Target: mercuric resistance operon regulatory protein from *Glaciecola punicea* (the sequence may be one domain of it), MQIKQLASETGVGSYTIRYYEDIGLLPQARRSDIGYRRYNQYDVLSLNFIRRCKDLRMPLVAIKSLVAVQA

Starting binder, a 90-residue minibinder: MILLLLRILESFYKAVKKEGGGGEEFADAVKELAKELRKIKDEHDDRDLVEAARDFFSFWIAKAERKNAPEIVREKLKKAKEKVEKILEE

Predicted starting complex, target first:
């Protein structure tokens, strides 16, 4: 799916999704053959969990540990 | 709700840690979840914490499949999620 569909399914804006990629909370998006960002169900589940953590006011460092993108 | 959840997390950690190779990443992630939930449990409704744990397991099950984690680890993750979901049904 493309970034707009991911945003619609998760309620996370496209700008925020790109920001999460930039700060390492999400992995860098894969690209389609024609250059569009590609996302899948794994990205939906990641964002759903991240959004839950944000709603609980967890600090970014804690969320990064729980997602373990860097580990 | 939260006390039962924390027991589920601890049981998972102990079981996976005893299995040895291939499961340590998943045991560590669940230990970290328990740690963070304990920090904030008095500030939030128990249901919100249990819903976060459900979404944690949904994500980590998908991660385990993507990484081809050992079958026993993937099975234990799915069972832990089922137990968490049962808390929400009450």
């Amino acid at each position: 799916m493309q970034i707009k569909q991911l945003a619609s399914e998760t309620g996370v804006g496209s700008y925020t999704i790109r920001y999460y990629e930039d700060i390492g909370l999400l992995p860098q998006a894969r690209r389609s053959d024609i250059g569009y960002r590609r996302y899948n169900q794994y990205d939906v589940l990641s964002l759903n969990f991240i959004r839950r953590c944000k709603d609980l006011r967890m600090p970014l460092v804690a969320i990064k540990s729980l997602v373990a993108v860097q580990a | 709700m939260i006390l039962l959840l924390l027991r589920i997390l601890e049981s998972f950690y102990k079981a996976v840690k005893k299995e040895g190779g291939g499961g340590e990443e998943f045991a560590d992630a669940v230990k970290e979840l328990a740690k963070e939930l304990r920090k904030i449990k008095d500030e939030h409704d128990d249901r919100d914490l249990v819903e976060a744990a459900r979404d944690f397991f949904s994500f980590w099950i998908a991660k385990a499949e993507r990484k081809n984690a050992p079958e026993i680890v993937r099975e234990k993750l799915k069972k832990a999620k089922e137990k968490v979901e049962k808390i929400l049904e009450e």

The structures, contacts and binding effects described here are all computed, not measured, and experiments might show something different.

## Trial 1: I40M, S58E, R66D

The first candidate carried three mutations. In the binder's second helix, I40 packed against the target's L56 and M58, and I40M swapped one nonpolar side chain for another. In the third helix, S58 only grazed the target's L45, while R66 lay against the target's Y42. S58E and R66D both introduced acids.

Together the mutations were expected to reduce affinity, so the starting design remained the parent. M40 kept both of I40's contacts, and E58 still only grazed L45. D66 lost Y42 and came near N40 instead. The shorter acid's failure to cover Y42 is a plausible reason, though the three changes were not tested apart.

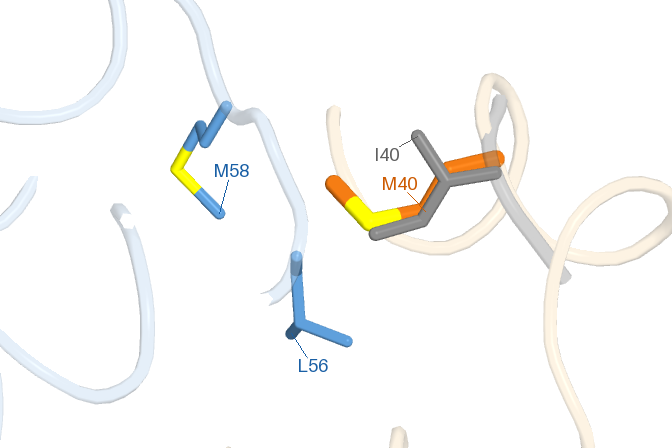
Close-up of I40M, with the old side chain in gray, the new one in orange and the target's L56 and M58 in blue. These views use one predicted model apiece and draw its polar contacts as dashes; the description keeps to bonds found in a majority of the models.

## Trial 2: E43S, L49I, D55S

E43, late in the second helix, had no lasting contact with the target. L49, at the start of the third helix, packed on the target's L56. D55, further along that helix, touched the target's F49 and R52 and formed a salt bridge with R52. This candidate replaced them with serine, isoleucine and serine.

The set was predicted to be harmless, with affinity about level with the parent's, and it was not carried forward. S43 still touched nothing, I49 had only a slight contact with L56, and S55 kept F49 but lost R52. The binder's E51 also pairs with R52, which may be why losing one of two acids there cost so little.

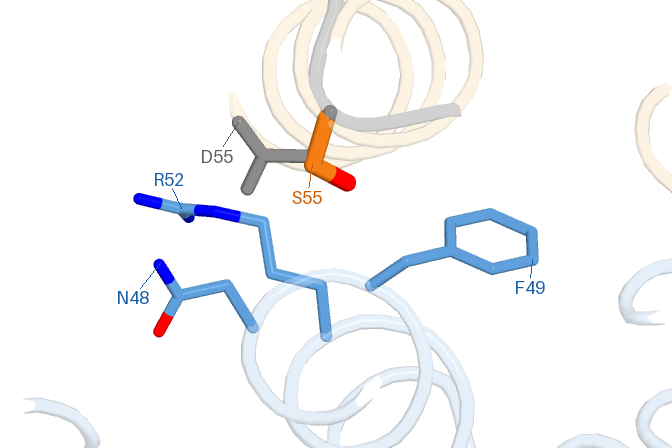
Close-up of D55S, with the target's N48, F49 and R52.

## Trial 3: I40K, E90Q

Position 40 came up again, this time with a charged replacement for the isoleucine that packed on the target's L56 and M58. The second mutation, E90Q, was at the binder's far end, where E90 made no lasting contact.

This candidate was expected to enhance affinity and became the new parent. The K40 side chain hydrogen-bonded to the backbone of the target's L56 and R57 and still packed on M58. The binder's E36 also gained M58, while Q90 stayed clear of the target. A likely reason is that lysine can satisfy polar backbone groups that isoleucine cannot, although E90Q was never tested separately.

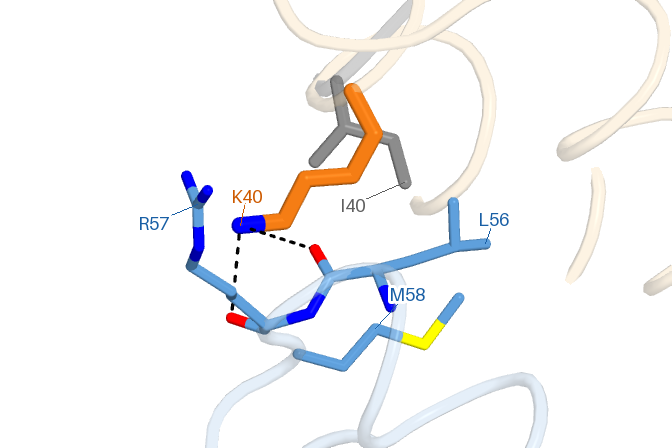
Close-up of I40K, with the target's L56, R57 and M58.

## Trial 4: F26M, E32L, F56G

F26, near the start of the second helix, had no lasting contact. E32, on the same helix, placed an acid against the target's nonpolar L66. F56, in the third helix, packed on the target's F49. The candidate changed these to methionine, leucine and glycine.

The combination was predicted to be helpful, and all three mutations passed into the new parent. M26 now reached the target's V69 and A71, and L32 packed on L66 without a charge. G56 gave up most of its contact with F49, but the binder's W60 took up packing there. Better nonpolar matching at L66 and V69 is a reasonable explanation, though the gain belongs to the trio. K40 kept only its hydrogen bond to the R57 backbone.

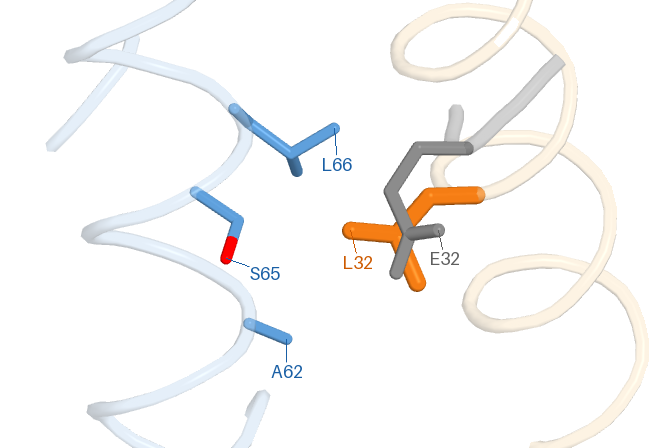
Close-up of E32L, with the target's A62, S65 and L66.

## Trial 5: D48Q, L49E, A64G

At the start of the third helix, D48 grazed the target's L56 and L49 packed on it. Further along, A64 brushed the target's A71. The new residues were glutamine, glutamate and glycine.

The result was expected to reduce affinity, and the parent stood. Q48 and G64 touched the target as lightly as before, and E49 still lay against L56. The H44 side chain, however, lost its hydrogen bond to the L56 backbone. A charged group is a poorer partner for L56 than leucine, which may account for part of the loss.

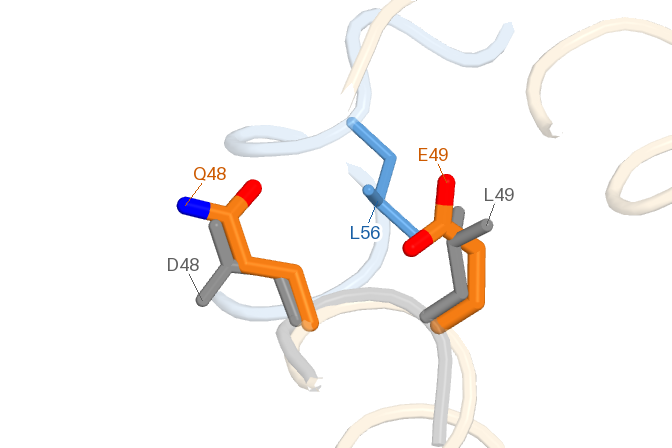
Close-up of L49E and D48Q, with the target's L56.

## Trial 6: A52F, A62L

Two small residues in the third helix were enlarged. A52 packed on the target's R52, and A62 packed on its Y42.

The pair was predicted to be strongly harmful, and the parent was retained. On contacts alone this is surprising: F52 touched F49, R52, C53, L56 and M58, and L62 kept Y42. Elsewhere, L37 lost M58, H44 lost its hydrogen bond to the L56 backbone, and E51 no longer packed on R52. The added bulk may have disturbed these neighbors, but the contacts do not settle the matter.

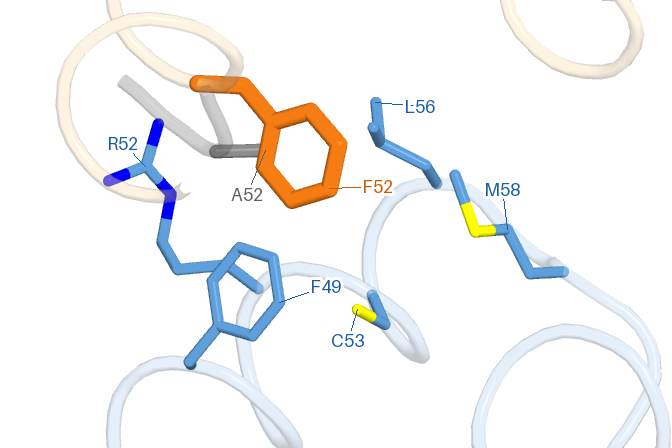
Close-up of A52F, with the target's F49, R52, C53, L56 and M58.

## Trial 7: L33M, E43D, F59R

L33, in the second helix, packed on the target's L66. In this parent E43 formed a salt bridge with the target's R57. F59, in the third helix, sat among the target's Y42, L45, S46, F49 and V67. The candidate brought in methionine, aspartate and arginine.

A large drop in affinity was expected, and the parent was unchanged. M33 moved to F49, and the shorter D43 lost the salt bridge. R59 gained hydrogen bonds to Y42, S46 and the V67 backbone but gave up F49. Placing a charge in a largely nonpolar pocket probably contributed, as did the lost salt bridge.

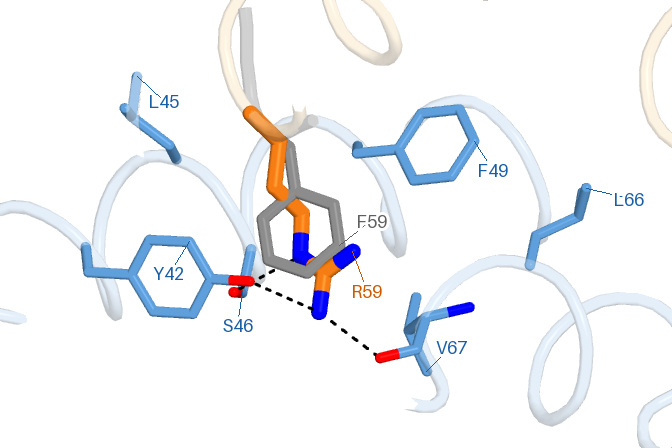
Close-up of F59R, with the target's Y42, L45, S46, F49, L66 and V67.

## Trial 8: E36Y, H44I

E36, in the second helix, lay against the target's M58, P59 and A62. H44, in the loop after that helix, packed on L56 and hydrogen-bonded to its backbone. Tyrosine and isoleucine took their places.

This pair was predicted to be harmless, leaving affinity much the same, and it was not adopted. Y36 touched the same three residues as E36. I44 still packed on L56 but could not make the hydrogen bond through its side chain. The preserved packing at both positions may explain the small effect.

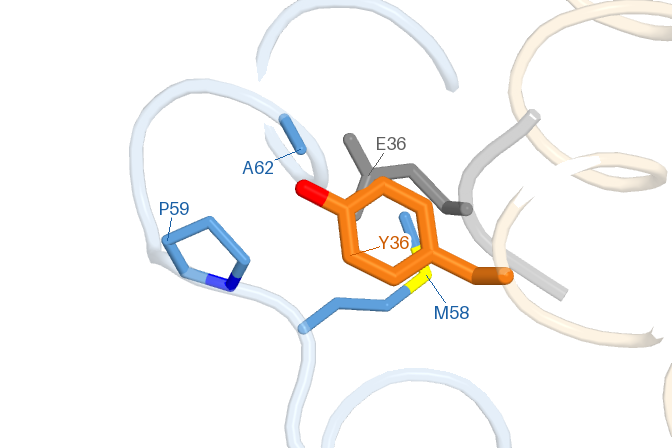
Close-up of E36Y, with the target's M58, P59 and A62.

## Trial 9: K40R, K63Y

K40 hydrogen-bonded to the backbone of the target's R57. K63, in the third helix, packed on Y42 and V69 and hydrogen-bonded to the backbone of V67 and V69. The mutations were to arginine and tyrosine.

The candidate was expected to reduce affinity, so the parent held. R40 shifted its hydrogen bond to the L56 backbone and packed on M58. Y63 kept its packing but only the V69 backbone bond. The lost bond to V67 is one possible reason, and M26, A29 and L37 also lost contacts.

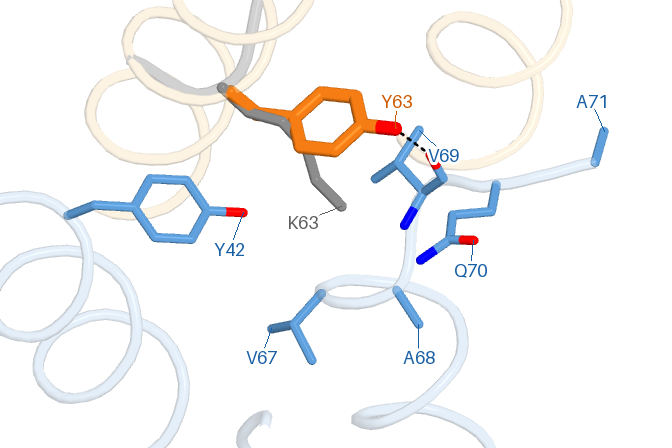
Close-up of K63Y, with the target's Y42, V67, A68, V69, Q70 and A71.

## Trial 10: F59R, K67E

F59R returned, now with K67E. F59 filled the pocket formed by the target's Y42, L45, S46, F49 and V67, and K67, later in the third helix, packed on A71.

The two mutations were predicted to be harmful, and the parent remained. R59 again bonded to Y42, S46 and the V67 backbone while losing F49. E67 held A71 and added a hydrogen bond to its backbone. Since position 67 lost no contact, arginine's charge in the nonpolar pocket is the likelier problem, though the pair was not separated.

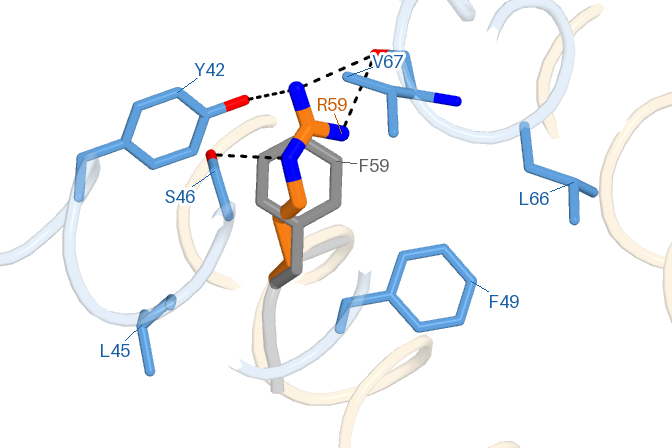
Close-up of F59R, with the target's Y42, L45, S46, F49, L66 and V67.

## Trial 11: K40W, K63W

Both lysines that bonded to the target's backbone, K40 at R57 and K63 at V67 and V69, were replaced by tryptophan.

Affinity was expected to fall sharply, and the parent was kept. W40 made only glancing contact with L56 through P59, and W63 kept Y42 but lost V69. Neither tryptophan replaced the missing hydrogen bonds, a probable cause of the decline.

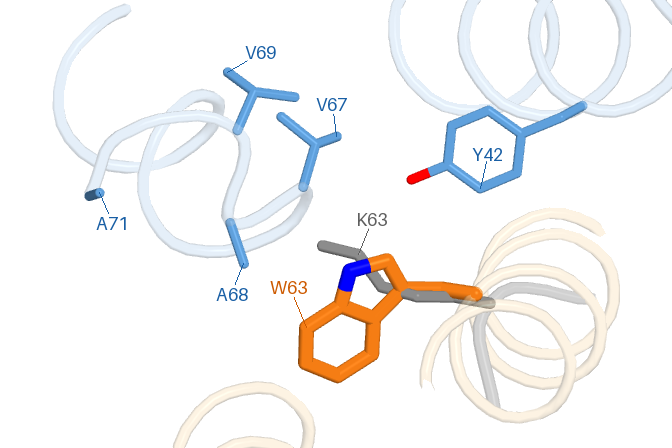
Close-up of K63W, with the target's Y42, V67, A68, V69 and A71.

## Trial 12: M26D, H44N

M26 packed on the target's V69 and A71, while H44 packed on L56 and bonded to its backbone. Aspartate and asparagine replaced them.

The candidate was predicted to be harmful and was set aside. D26 lost the target entirely, and N44 kept the packing but not the hydrogen bond. An acid has little to offer nonpolar V69 and A71, which fits the result.

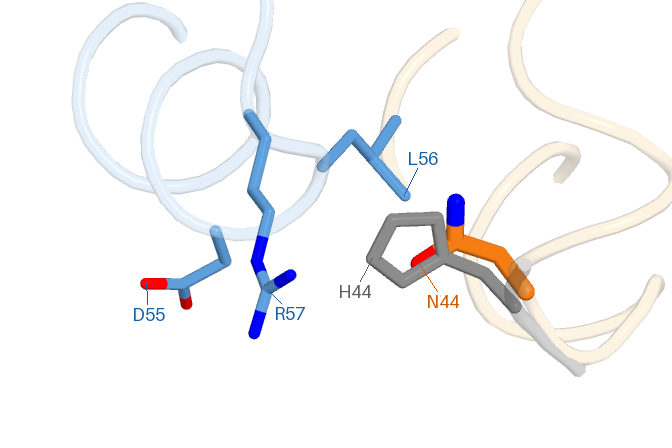
Close-up of H44N, with the target's D55, L56 and R57.

## Trial 13: M26V, H44W, K63N

This candidate altered three contact positions: M26 against the target's V69 and A71, H44 at L56, and K63 at Y42, V67 and V69.

It was expected to reduce affinity, and the parent stayed in place. V26 reached V69 but not A71. W44 packed on D55 and L56 without the backbone bond. N63 bonded to Y42 and the V69 backbone but lost the V67 backbone. Shorter side chains at 26 and 63 reached less of the target, a possible reason.

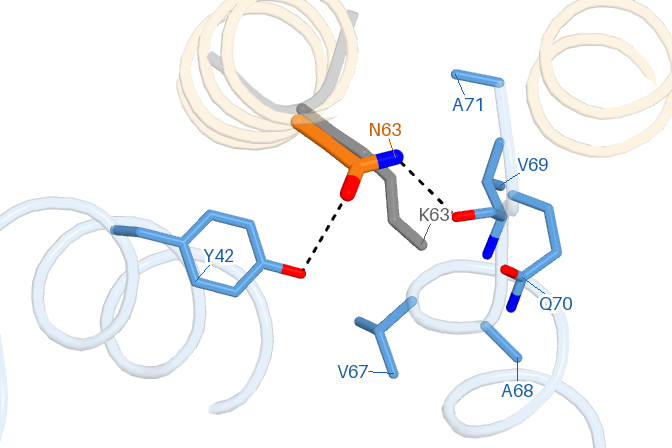
Close-up of K63N, with the target's Y42, V67, A68, V69, Q70 and A71.

## Trial 14: D48N, F59I, K63S

D48 merely grazed the target's L56. F59 filled its five-residue pocket, and K63 both packed on the target and bonded to its backbone. The replacements were asparagine, isoleucine and serine.

The set was predicted to be severely harmful, and the parent was not replaced. N48 behaved like D48, but I59 kept only L45 and F49, and S63 made only slight contacts. Loss of size at both 59 and 63 is the likely reason.

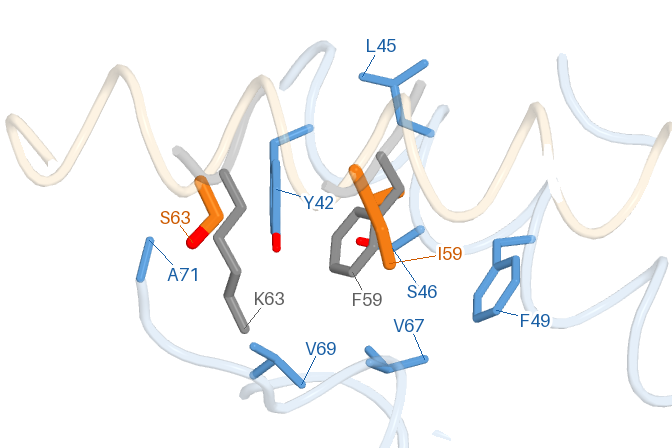
Close-up of F59I and K63S, with the target's Y42, L45, S46, F49, V67, V69 and A71.

## Trial 15: A52Q, F59Y

A52 packed on the target's R52, and F59 occupied its usual pocket. Glutamine and tyrosine were the new residues, the latter keeping the aromatic ring.

A large loss of affinity was expected, and the parent was retained. Yet Q52 added C53 and L56, and Y59 held every F59 contact while bonding to Y42 and the V67 backbone. The contacts do not explain the outcome. The cost of placing polar groups in tight spaces is one possibility.

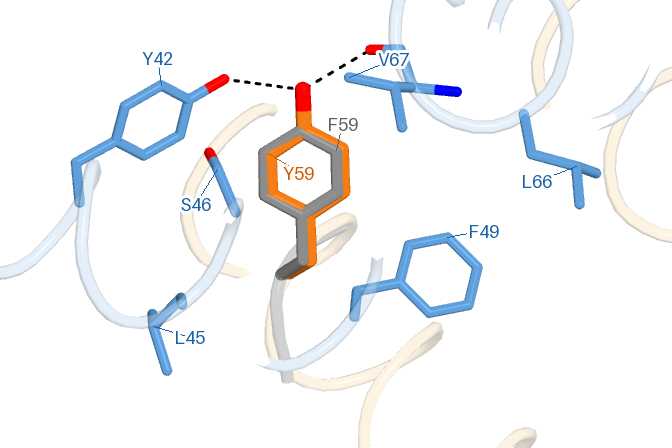
Close-up of F59Y, with the target's Y42, L45, S46, F49, L66 and V67.

## Trial 16: E43Y, H44R, K63N

E43 formed its salt bridge with the target's R57, next to H44 at L56, and K63 lay further along the site at Y42, V67 and V69. Tyrosine, arginine and asparagine were introduced.

The trio was predicted to be harmful, so the parent carried on. Y43 had no lasting contact, and R44 packed on L56 but came close to R57. N63 again lost the V67 backbone. Exchanging an attraction to R57 for a repulsion probably hurt.

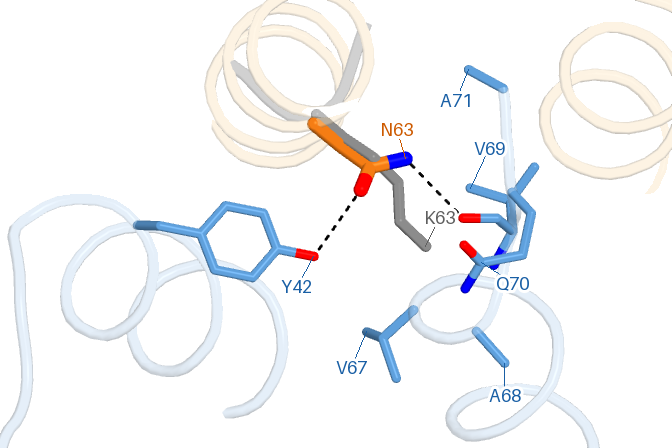
Close-up of K63N, with the target's Y42, V67, A68, V69, Q70 and A71.

## Trial 17: M26V, L32I, D48K

M26 packed on the target's V69 and A71, L32 on L66, and D48 only grazed L56. The candidate carried valine, isoleucine and lysine.

It was expected to reduce affinity, and the parent was preserved. I32 held L66 and K48 still only grazed L56, but V26 lost both of its partners. Valine's smaller size may explain that loss.

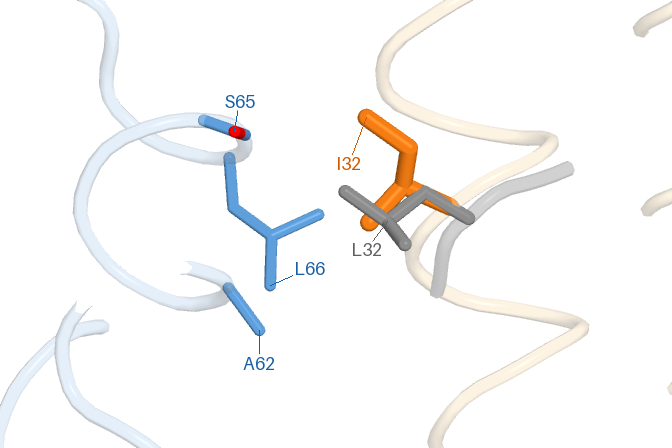
Close-up of L32I, with the target's A62, S65 and L66.

## Trial 18: H44F, E51L, G56F

H44 packed on the target's L56 and bonded to its backbone, E51 formed a salt bridge with R52, and G56 barely met F49. All three became nonpolar, with G56F restoring the original phenylalanine.

The combination was predicted to be strongly harmful, and the parent was left as it was. F44 packed on L56 and R57, L51 touched R52 without the salt bridge, and F56 regained F49. M26 lost both V69 and A71. Removing the charge that paired with R52 is a likely contributor.

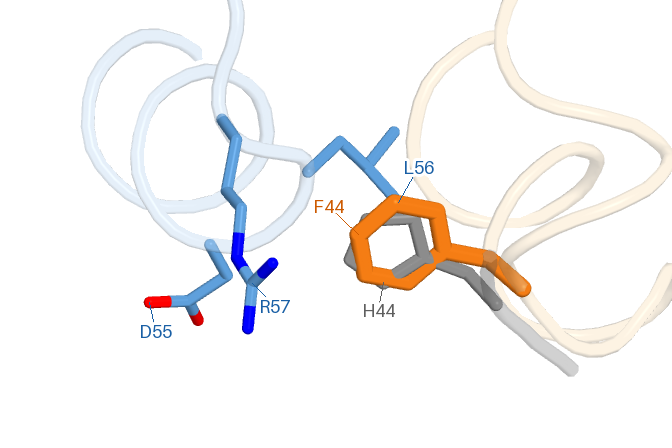
Close-up of H44F, with the target's D55, L56 and R57.

## The final design

The overall best was the candidate from trial 4, carrying F26M, E32L, I40K, F56G and E90Q. Its affinity was predicted to be far better than the starting design's.

Final binder: MILLLLRILESFYKAVKKEGGGGEEMADAVKLLAKELRKKKDEHDDRDLVEAARDGFSFWIAKAERKNAPEIVREKLKKAKEKVEKILEQ

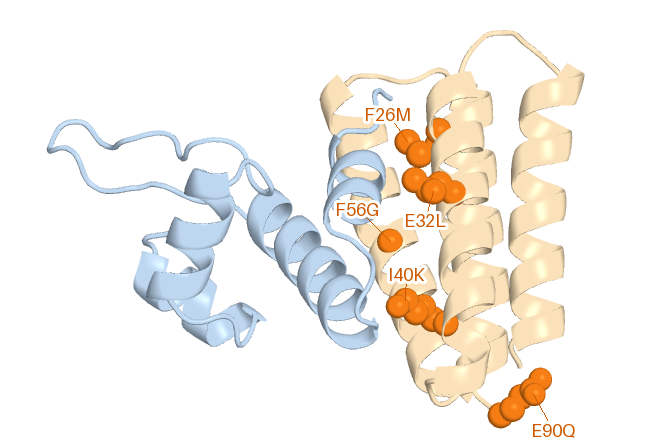
The whole final complex, with the target in pale blue, the binder in pale orange and the side chains that differ from the start as orange spheres.

## What this target wants from a binder

The predictions favor a large, nonpolar aromatic at binder position 59, facing the target's Y42, L45, S46, F49 and V67. Arginine, isoleucine and tyrosine all appeared there only in losing candidates. Nonpolar side chains also suit position 32 against L66 and position 26 against V69 and A71, where methionine reached further than valine or aspartate.

Lysine is favored at 40 and 63, where it packs and bonds to the target's backbone. Every replacement tried at 63 came in a losing set, as did arginine and tryptophan at 40. Acids at 43 and 51 suit the target's R57 and R52, while a positive charge at 44 risks repulsion from R57. At 52, alanine seems preferable to phenylalanine or glutamine, even though both made more contacts.

Some positions look more forgiving. Losing the H44 hydrogen bond was harmless alongside E36Y, and D55S was harmless in the starting design. Because every candidate combined mutations, these preferences remain inferences, not isolated effects.